Designing a minibinder against cytokinin riboside 5'-monophosphate phosphoribohydrolase

The target, cytokinin riboside 5'-monophosphate phosphoribohydrolase from unclassified Pelagibacteraceae: MKIKNSNHKVAIFCGSMFGSNKGYKDIAIKVTEYLSNKEYGIVYGGGENGLMGVVANTALKNKAHVTGIIPKFLDHRETIHHKVDELHITKTMEERKKKFLRLSDSFIALPGGGGTIEEIGLVLSALQLGIIKNKKFIIFNYNNYWSDLINQYQKVIAKGFAYKNFGDLMIECKNLSELKKVF

The starting minibinder, 72 residues long: MKKLEWSEELIAAYKRSGEGEEAWKELHRELLREALKLFGDKEAAKEYFEDRLGPEENDEVVEEVLREFGLA

Backbone model:
Amino acid sequence: MKIKNSNHKVAIFCGSMFGSNKGYKDIAIKVTEYLSNKEYGIVYGGGENGLMGVVANTALKNKAHVTGIIPKFLDHRETIHHKVDELHITKTMEERKKKFLRLSDSFIALPGGGGTIEEIGLVLSALQLGIIKNKKFIIFNYNNYWSDLINQYQKVIAKGFAYKNFGDLMIECKNLSELKKVF
Amino acid sequence: MKKLEWSEELIAAYKRSGEGEEAWKELHRELLREALKLFGDKEAAKEYFEDRLGPEENDEVVEEVLREFGLA
Repeated sequence: MKIKNSNHKVAIFCGSMFGSNKGYKDIAIKVTEYLSNKEYGIVYGGGENGLMGVVANTALKNKAHVTGIIPKFLDHRETIHHKVDELHITKTMEERKKKFLRLSDSFIALPGGGGTIEEIGLVLSALQLGIIKNKKFIIFNYNNYWSDLINQYQKVIAKGFAYKNFGDLMIECKNLSELKKVF
Repeated sequence: MKKLEWSEELIAAYKRSGEGEEAWKELHRELLREALKLFGDKEAAKEYFEDRLGPEENDEVVEEVLREFGLA
């Protein structure tokens, strides 16, 4: 049997908590299962908690290559997922952000908190400035979770703080069927 | 593909890694020791350490640890 080589790695940004809607976990499983079955590699935040743990465990269960990127130990409550296939431990959060951009060929934001919002901003800024090129960025707007943020970015364009082509930097997917058209 | 399995010693070194520069360096010593055990080949272990386990490029810790192990 020829060893399959995963050439395309998808970063999945998501919450370190489960959130209040049972559907957040379900969509994290379904998105990750789909990507794993299409033989994409998975890059994520390196932790075991919340939706991050769901993504990592689902990918591992489906035999996808999993890369975790986690900072040095800063909090007793944080647990490292040391069973992933590849693990990068960074000295700073800045280094962690750079590794997400460098190690990933595309990006998906699932529901999440402030860290996920920061990562969305990171990728959009990097695409706008040309720091990364030809990398797809998907906002998975399950049950309108990201609608207010998407509307805020539309206002940024409408009020003249970005060119109209800024809207082309992200792809909104509202469900798995729409994600399948991209991947 | 070879995957490093985390020993109790490595887990403990990670949990101390936020305490200061010496603890951060000790984590990297332990990571390199485990890479050397895993591969048994210095060049393969160095590549694994630098690519998949080690600090960012131009970090003095990478250079110091590699020098301590005779790999730089």

The site centered on the target's strand from Glu86 to Thr90 and the neighboring stretch from Ile70 to Asp85, mostly loop. It offered nonpolar side chains, including Phe73, Ile80, Leu87 and Ile89, among charged ones such as Asp85, Glu86 and Lys91.

None of these binders was made or assayed; all structures and outcomes were computed. Every mutation was in the binder, and each mutant was compared with the parent, the best design up to that point.

Mutant 1. Together, p.Tyr14Trp, p.Arg52Phe and p.Glu56Leu ranked far worse than the starting design, which remained the parent. Binder Tyr14, in helix 1, had hydrogen-bonded to the backbone of target Pro71 and nestled against Lys72, Phe73, Ile80 and Ile89. Binder Arg52 had formed a salt bridge with target Glu86, and binder Glu56 had touched target Glu95. The mutant could not be placed reliably on the target, and no single mutation could be blamed.

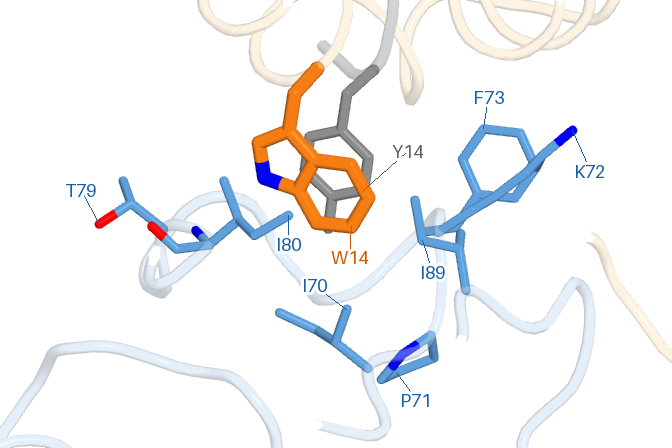
The p.Tyr14Trp mutation, with the old side chain gray, the new one orange, and target residues including Pro71, Phe73 and Ile80 blue. Here and below, any dashes link polar atoms that lie close in one sampled model; only those that persist from model to model count as bonds in the text.

Mutant 2. The combination of p.Lys15Tyr, p.Ala35Leu and p.Leu53Val was predicted to improve binding and became the parent. In binder helix 1, Lys15 had only grazed target Phe73, whereas Tyr15 lay against Phe73, Thr79 and Ile80 and hydrogen-bonded to the Ile80 backbone. Binder position 35 made no lasting target contact, and position 53 remained marginal. An aromatic ring with a polar tip plausibly suited this target loop, although its contribution was not isolated.

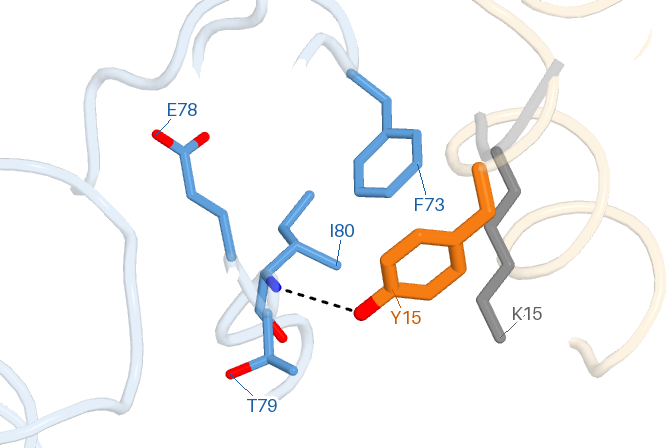
The p.Lys15Tyr mutation beside target Phe73, Glu78, Thr79 and Ile80.

Mutant 3. A mutant carrying p.Tyr15Lys, p.Arg52His and p.Val53Leu ranked worse and was discarded. Binder Lys15 still met target Phe73 but lost the tyrosine's contacts with Thr79 and Ile80. In binder helix 3, His52 made a backbone hydrogen bond to target His88 but lacked arginine's salt bridge to Glu86 and backbone pairing with Ile89. New links from binder Leu53 and Glu56 to target Lys99 apparently did not compensate.

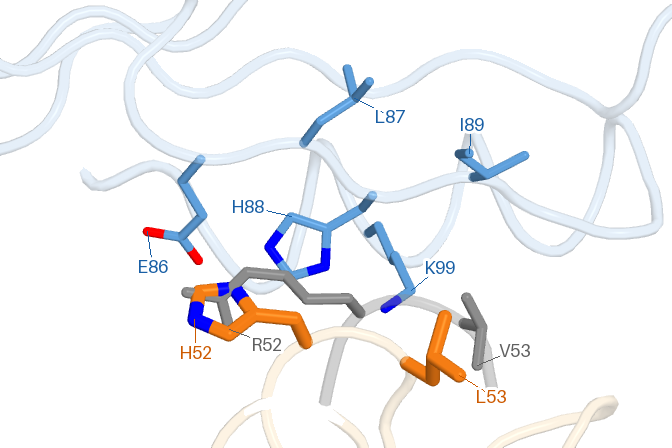
The p.Arg52His and p.Val53Leu mutations with target Glu86 through Ile89 and Lys99.

Mutant 4. The single mutation p.Leu31Met left the ranking essentially unchanged and was not kept. Leu31, in binder helix 2, had no persistent target contact, and methionine merely brushed target Ile89. Exchanging nonpolar side chains at this fringe seemed to matter little.

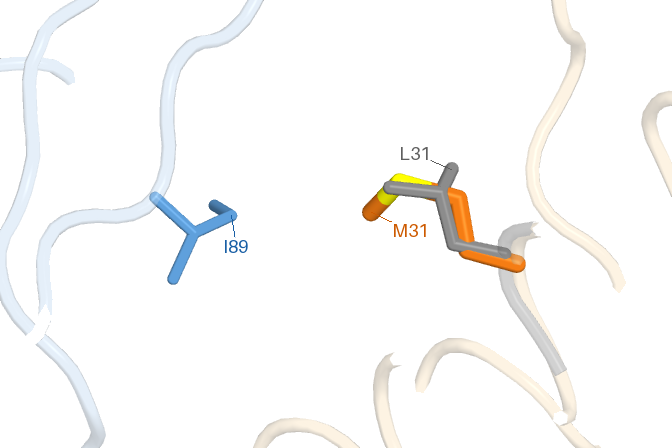
The p.Leu31Met mutation near target Ile89.

Mutant 5. The charge reversal p.Glu56Lys was computed to be favorable and was carried forward. Glu56, in a binder loop, had formed a salt bridge with target Arg102 in the parent, while Lys56 found no regular partner. However, binder Asp59 gained a salt bridge with target Lys91. The benefit may therefore have been indirect, arising from the way the loop settled.

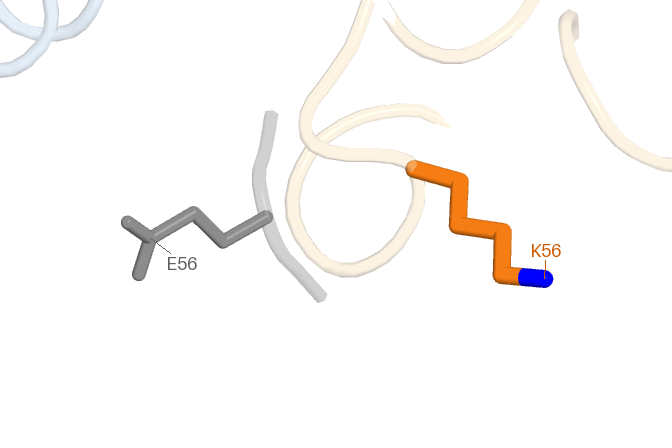
The p.Glu56Lys mutation, with the old binder laid onto the new pose and no target residue close enough to draw.

Mutant 6. On its own, p.Arg52Tyr was predicted to impair binding severely, so arginine stayed. Binder Arg52 had rested against target Glu86 and His88 and paired its backbone with that of Ile89. Tyr52 instead leaned on target Glu86 and Leu87, with a backbone hydrogen bond to His88. A flexible, positive side chain probably suited the acidic Glu86 and the strand pairing better than a rigid ring.

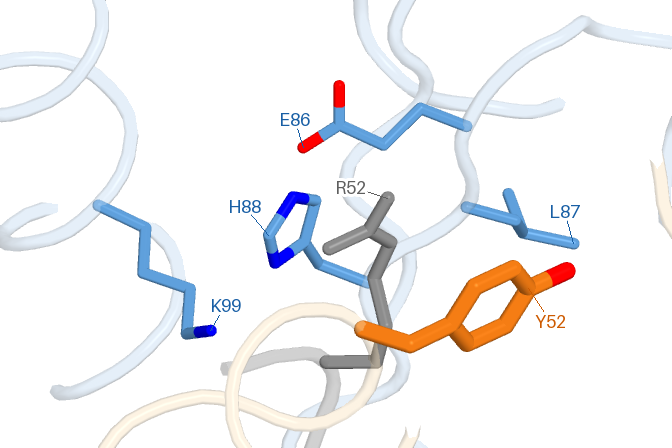
The p.Arg52Tyr mutation with target Glu86, Leu87, His88 and Lys99.

Mutant 7. With p.Tyr14Leu, p.Tyr15Phe and p.Pro55Arg, the design ranked far worse and was set aside. Neither helix 1 replacement had a hydroxyl, whereas the binder's tyrosines had hydrogen-bonded to the target backbone at Pro71 and Ile80. Binder Pro55 had scarcely reached target Lys99, but may have stiffened its own loop. No dependable complex emerged to distinguish these possible costs.

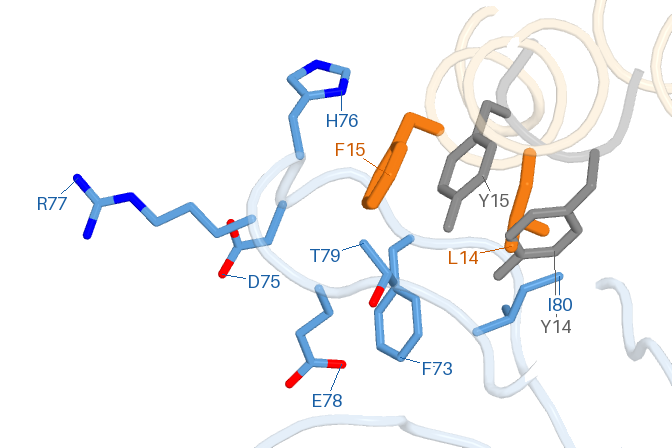
The p.Tyr14Leu and p.Tyr15Phe mutations beside target Phe73 and Asp75 through Ile80.

Mutant 8. The mutation p.Asp59Ser was computed to be unfavorable, and the parent stood. Asp59, in a binder loop, had lain against target Lys91 in a salt bridge; the short, neutral serine made no sustained contact. This supported the inference that the charge pair gained in mutant 5 was useful.

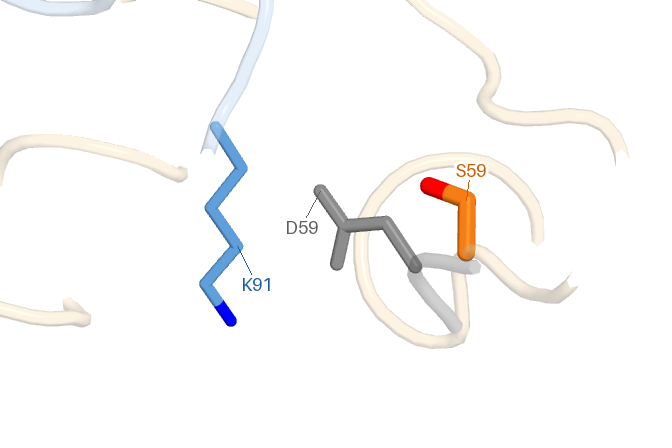
The p.Asp59Ser mutation near target Lys91.

Mutant 9. Pairing p.Leu27Phe with p.His28Asn gave a design that ranked better and became the parent. In binder helix 2, Phe27 pressed against target Ile89, as leucine had, while position 28 stayed out of regular contact. The larger ring may have filled the space beside Ile89 more fully, but the contacts did not explain the gain, and neither mutation was tried alone.

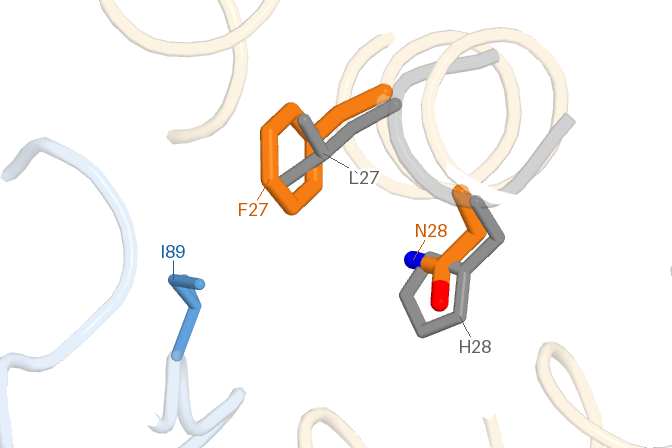
The p.Leu27Phe and p.His28Asn mutations with target Ile89.

Mutant 10. Introducing p.Trp6Lys and p.Ile11Glu was predicted to impair binding greatly, and neither was retained. Trp6, in the binder's opening loop, had covered target Ile80, His82, Leu87 and Ile89, while binder Ile11 had met His82 from helix 1. The mutant had no convincing docked arrangement. Charged side chains were presumably poor partners for this largely nonpolar patch.

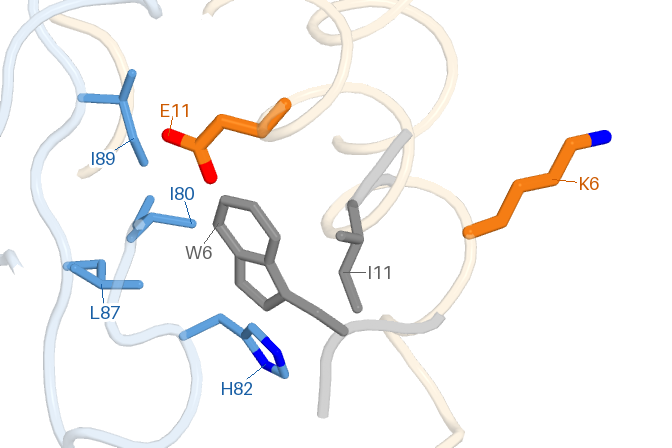
The p.Trp6Lys and p.Ile11Glu mutations, laid onto the parent's pose, with target Ile80, His82, Leu87 and Ile89.

Mutant 11. The set p.Ile11Leu, p.Tyr14Leu and p.Ser17Tyr ranked far worse, leaving the parent in place. All lay in binder helix 1, where Ile11 had touched target His82, and Tyr14 and Ser17 had hydrogen-bonded to the target backbone at Pro71 and Phe73, respectively. Removing a ring at one position and adding one at another may have spoiled the helix's fit, but the mutant's placement was too uncertain to tell.

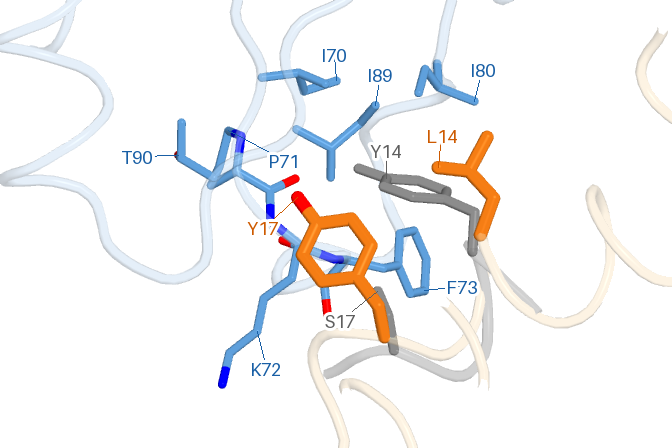
The p.Tyr14Leu and p.Ser17Tyr mutations, laid onto the parent's pose, near target Pro71, Phe73, Ile80 and Ile89.

Mutant 12. In combination, p.Lys3Arg, p.Gly18Thr and p.Phe27Pro were computed to be highly unfavorable and were dropped. Binder Lys3 had paired with target Asp85, binder Gly18 had bonded backbone to backbone with target Phe73, and binder Phe27 had met target Ile89. Threonine could have crowded the close approach that glycine allowed, and proline could have distorted helix 2. Without a reliable model of the complex, both remained conjectures.

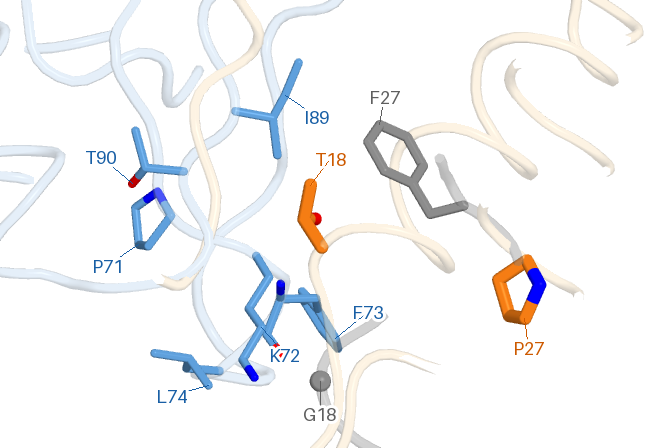
The p.Gly18Thr and p.Phe27Pro mutations, laid onto the parent's pose, with target Pro71 through Leu74, Ile89 and Thr90.

Mutant 13. The design bearing p.Trp6Tyr and p.Ile11Tyr ranked far worse and was not pursued. Binder Trp6 and Ile11 had both adjoined target His82, but the mutant's contacts could not be assigned with confidence. Tyrosine may have covered too little of the nonpolar patch at position 6, or been too bulky at position 11.

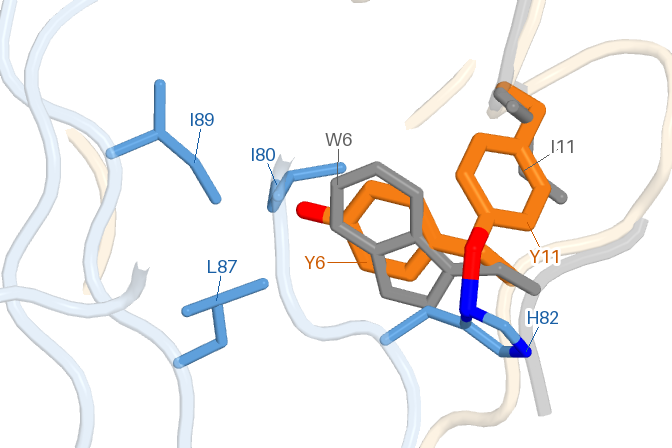
The p.Trp6Tyr and p.Ile11Tyr mutations beside target Ile80, His82, Leu87 and Ile89.

Mutant 14. Combining p.Tyr15Lys with p.Leu31Met was predicted to impair binding, so the parent was kept. Binder Lys15 only skimmed target Phe73, giving up the tyrosine's packing and its hydrogen bond to target Ile80. Binder Met31 again made glancing contact with target Ile89. Because p.Leu31Met alone had been about neutral in an earlier parent, the loss of Tyr15 was the likelier cause.

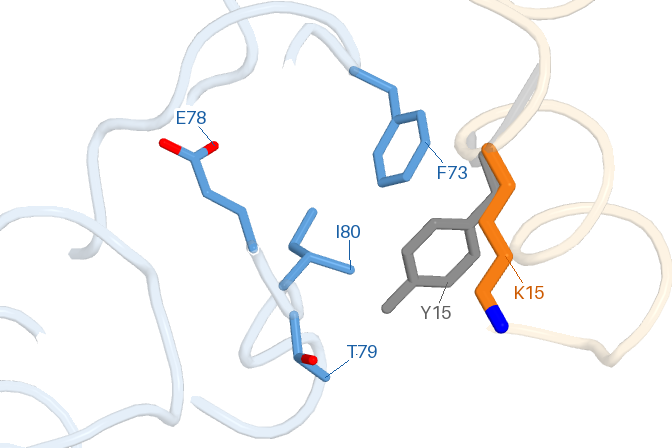
The p.Tyr15Lys mutation with target Phe73, Glu78, Thr79 and Ile80.

Mutant 15. The mutations p.Lys3Arg, p.Tyr14Phe and p.Arg52Asp were jointly computed to be very unfavorable, and none was adopted. Binder Phe14 lacked the hydroxyl that had reached target Pro71, and binder Asp52 put a negative charge where arginine had paired with target Glu86. Arginine at binder position 3 preserved the charge facing target Asp85 but changed its shape. Repulsion and a lost hydrogen bond were plausible causes, though no trustworthy complex was obtained.

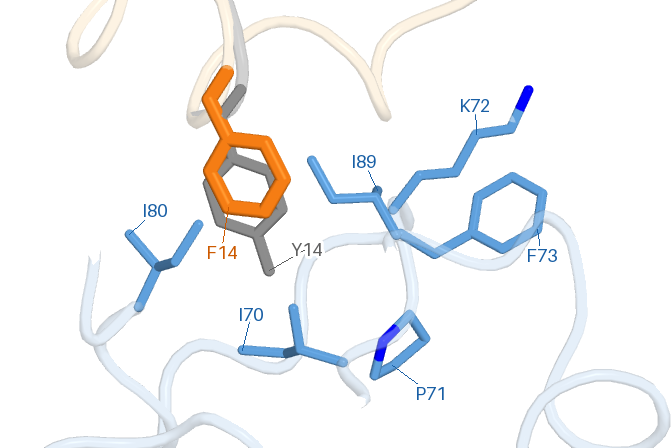
The p.Tyr14Phe mutation among target Ile70 through Phe73, Ile80 and Ile89.

Mutant 16. With p.Val53Phe alone, the binder ranked far worse, and valine was retained. Val53, in binder helix 3, had only grazed target Ile89 and Lys99, whereas Phe53 sat against Leu87 and Ile89. The added contact did not explain the decline; the large ring may have disturbed neighboring side chains.

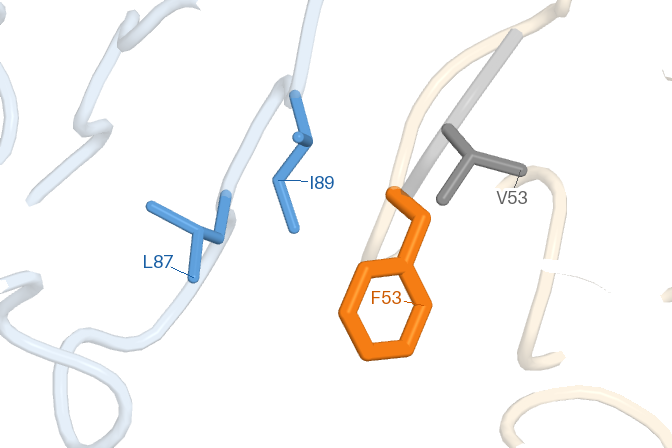
The p.Val53Phe mutation, with the old binder laid onto the new pose, beside target Leu87 and Ile89.

Mutant 17. The mutation p.Lys3Leu was predicted to impair binding sharply and was rejected. Lys3, in the binder's opening loop, had formed a salt bridge with target Asp85 and a hydrogen bond to the backbone of target Lys83. A leucine side chain could supply neither, which may explain why the mutant found no well-defined position on the target.

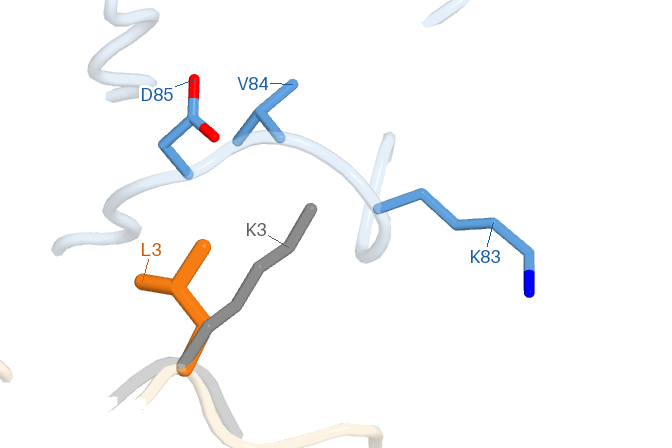
The p.Lys3Leu mutation, laid onto the parent's pose, with target Lys83, Val84 and Asp85.

The best design overall was mutant 9, which carried p.Lys15Tyr, p.Leu27Phe, p.His28Asn, p.Ala35Leu, p.Leu53Val and p.Glu56Lys. It ranked far better than the starting design, and its interface was predicted with confidence.

Its sequence: MKKLEWSEELIAAYYRSGEGEEAWKEFNRELLRELLKLFGDKEAAKEYFEDRVGPKENDEVVEEVLREFGLA

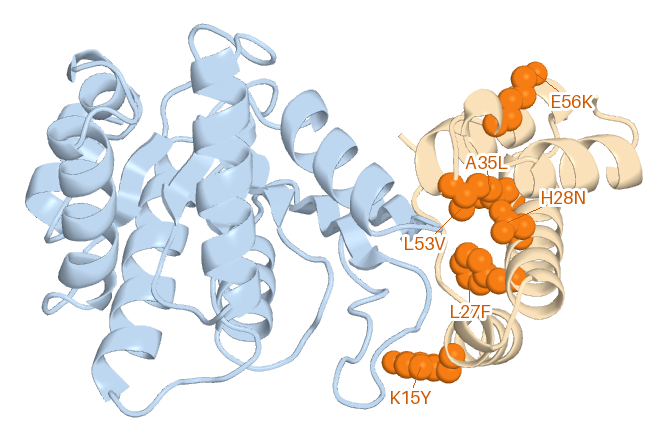
The whole final complex, with the target pale blue, the binder pale orange, and side chains that differ from the start as orange spheres.

Against this target, the predictions favored aromatic packing bordered by hydrogen bonds and complementary charges. Binder Trp6, Tyr14, Trp24 and Phe27 gathered around target Ile89, although Trp24 was never varied. Tyrosines at binder positions 14 and 15 covered target Phe73 and Ile80 while bonding to the target backbone, and the small binder residues Ser17 and Gly18 engaged the backbone of Phe73. At the edges, the favored binder side chains were lysine at 3 for target Asp85, arginine at 52 for target Glu86, and aspartate at 59 for target Lys91, with lysine preferred over glutamate at 56.

Single mutations argued against leucine at binder position 3, tyrosine at 52, phenylalanine at 53 and serine at 59. Combined mutations suggested, less decisively, avoiding replacement of Trp6, Tyr14 or Tyr15, charges over the nonpolar patch, and proline within helix 2.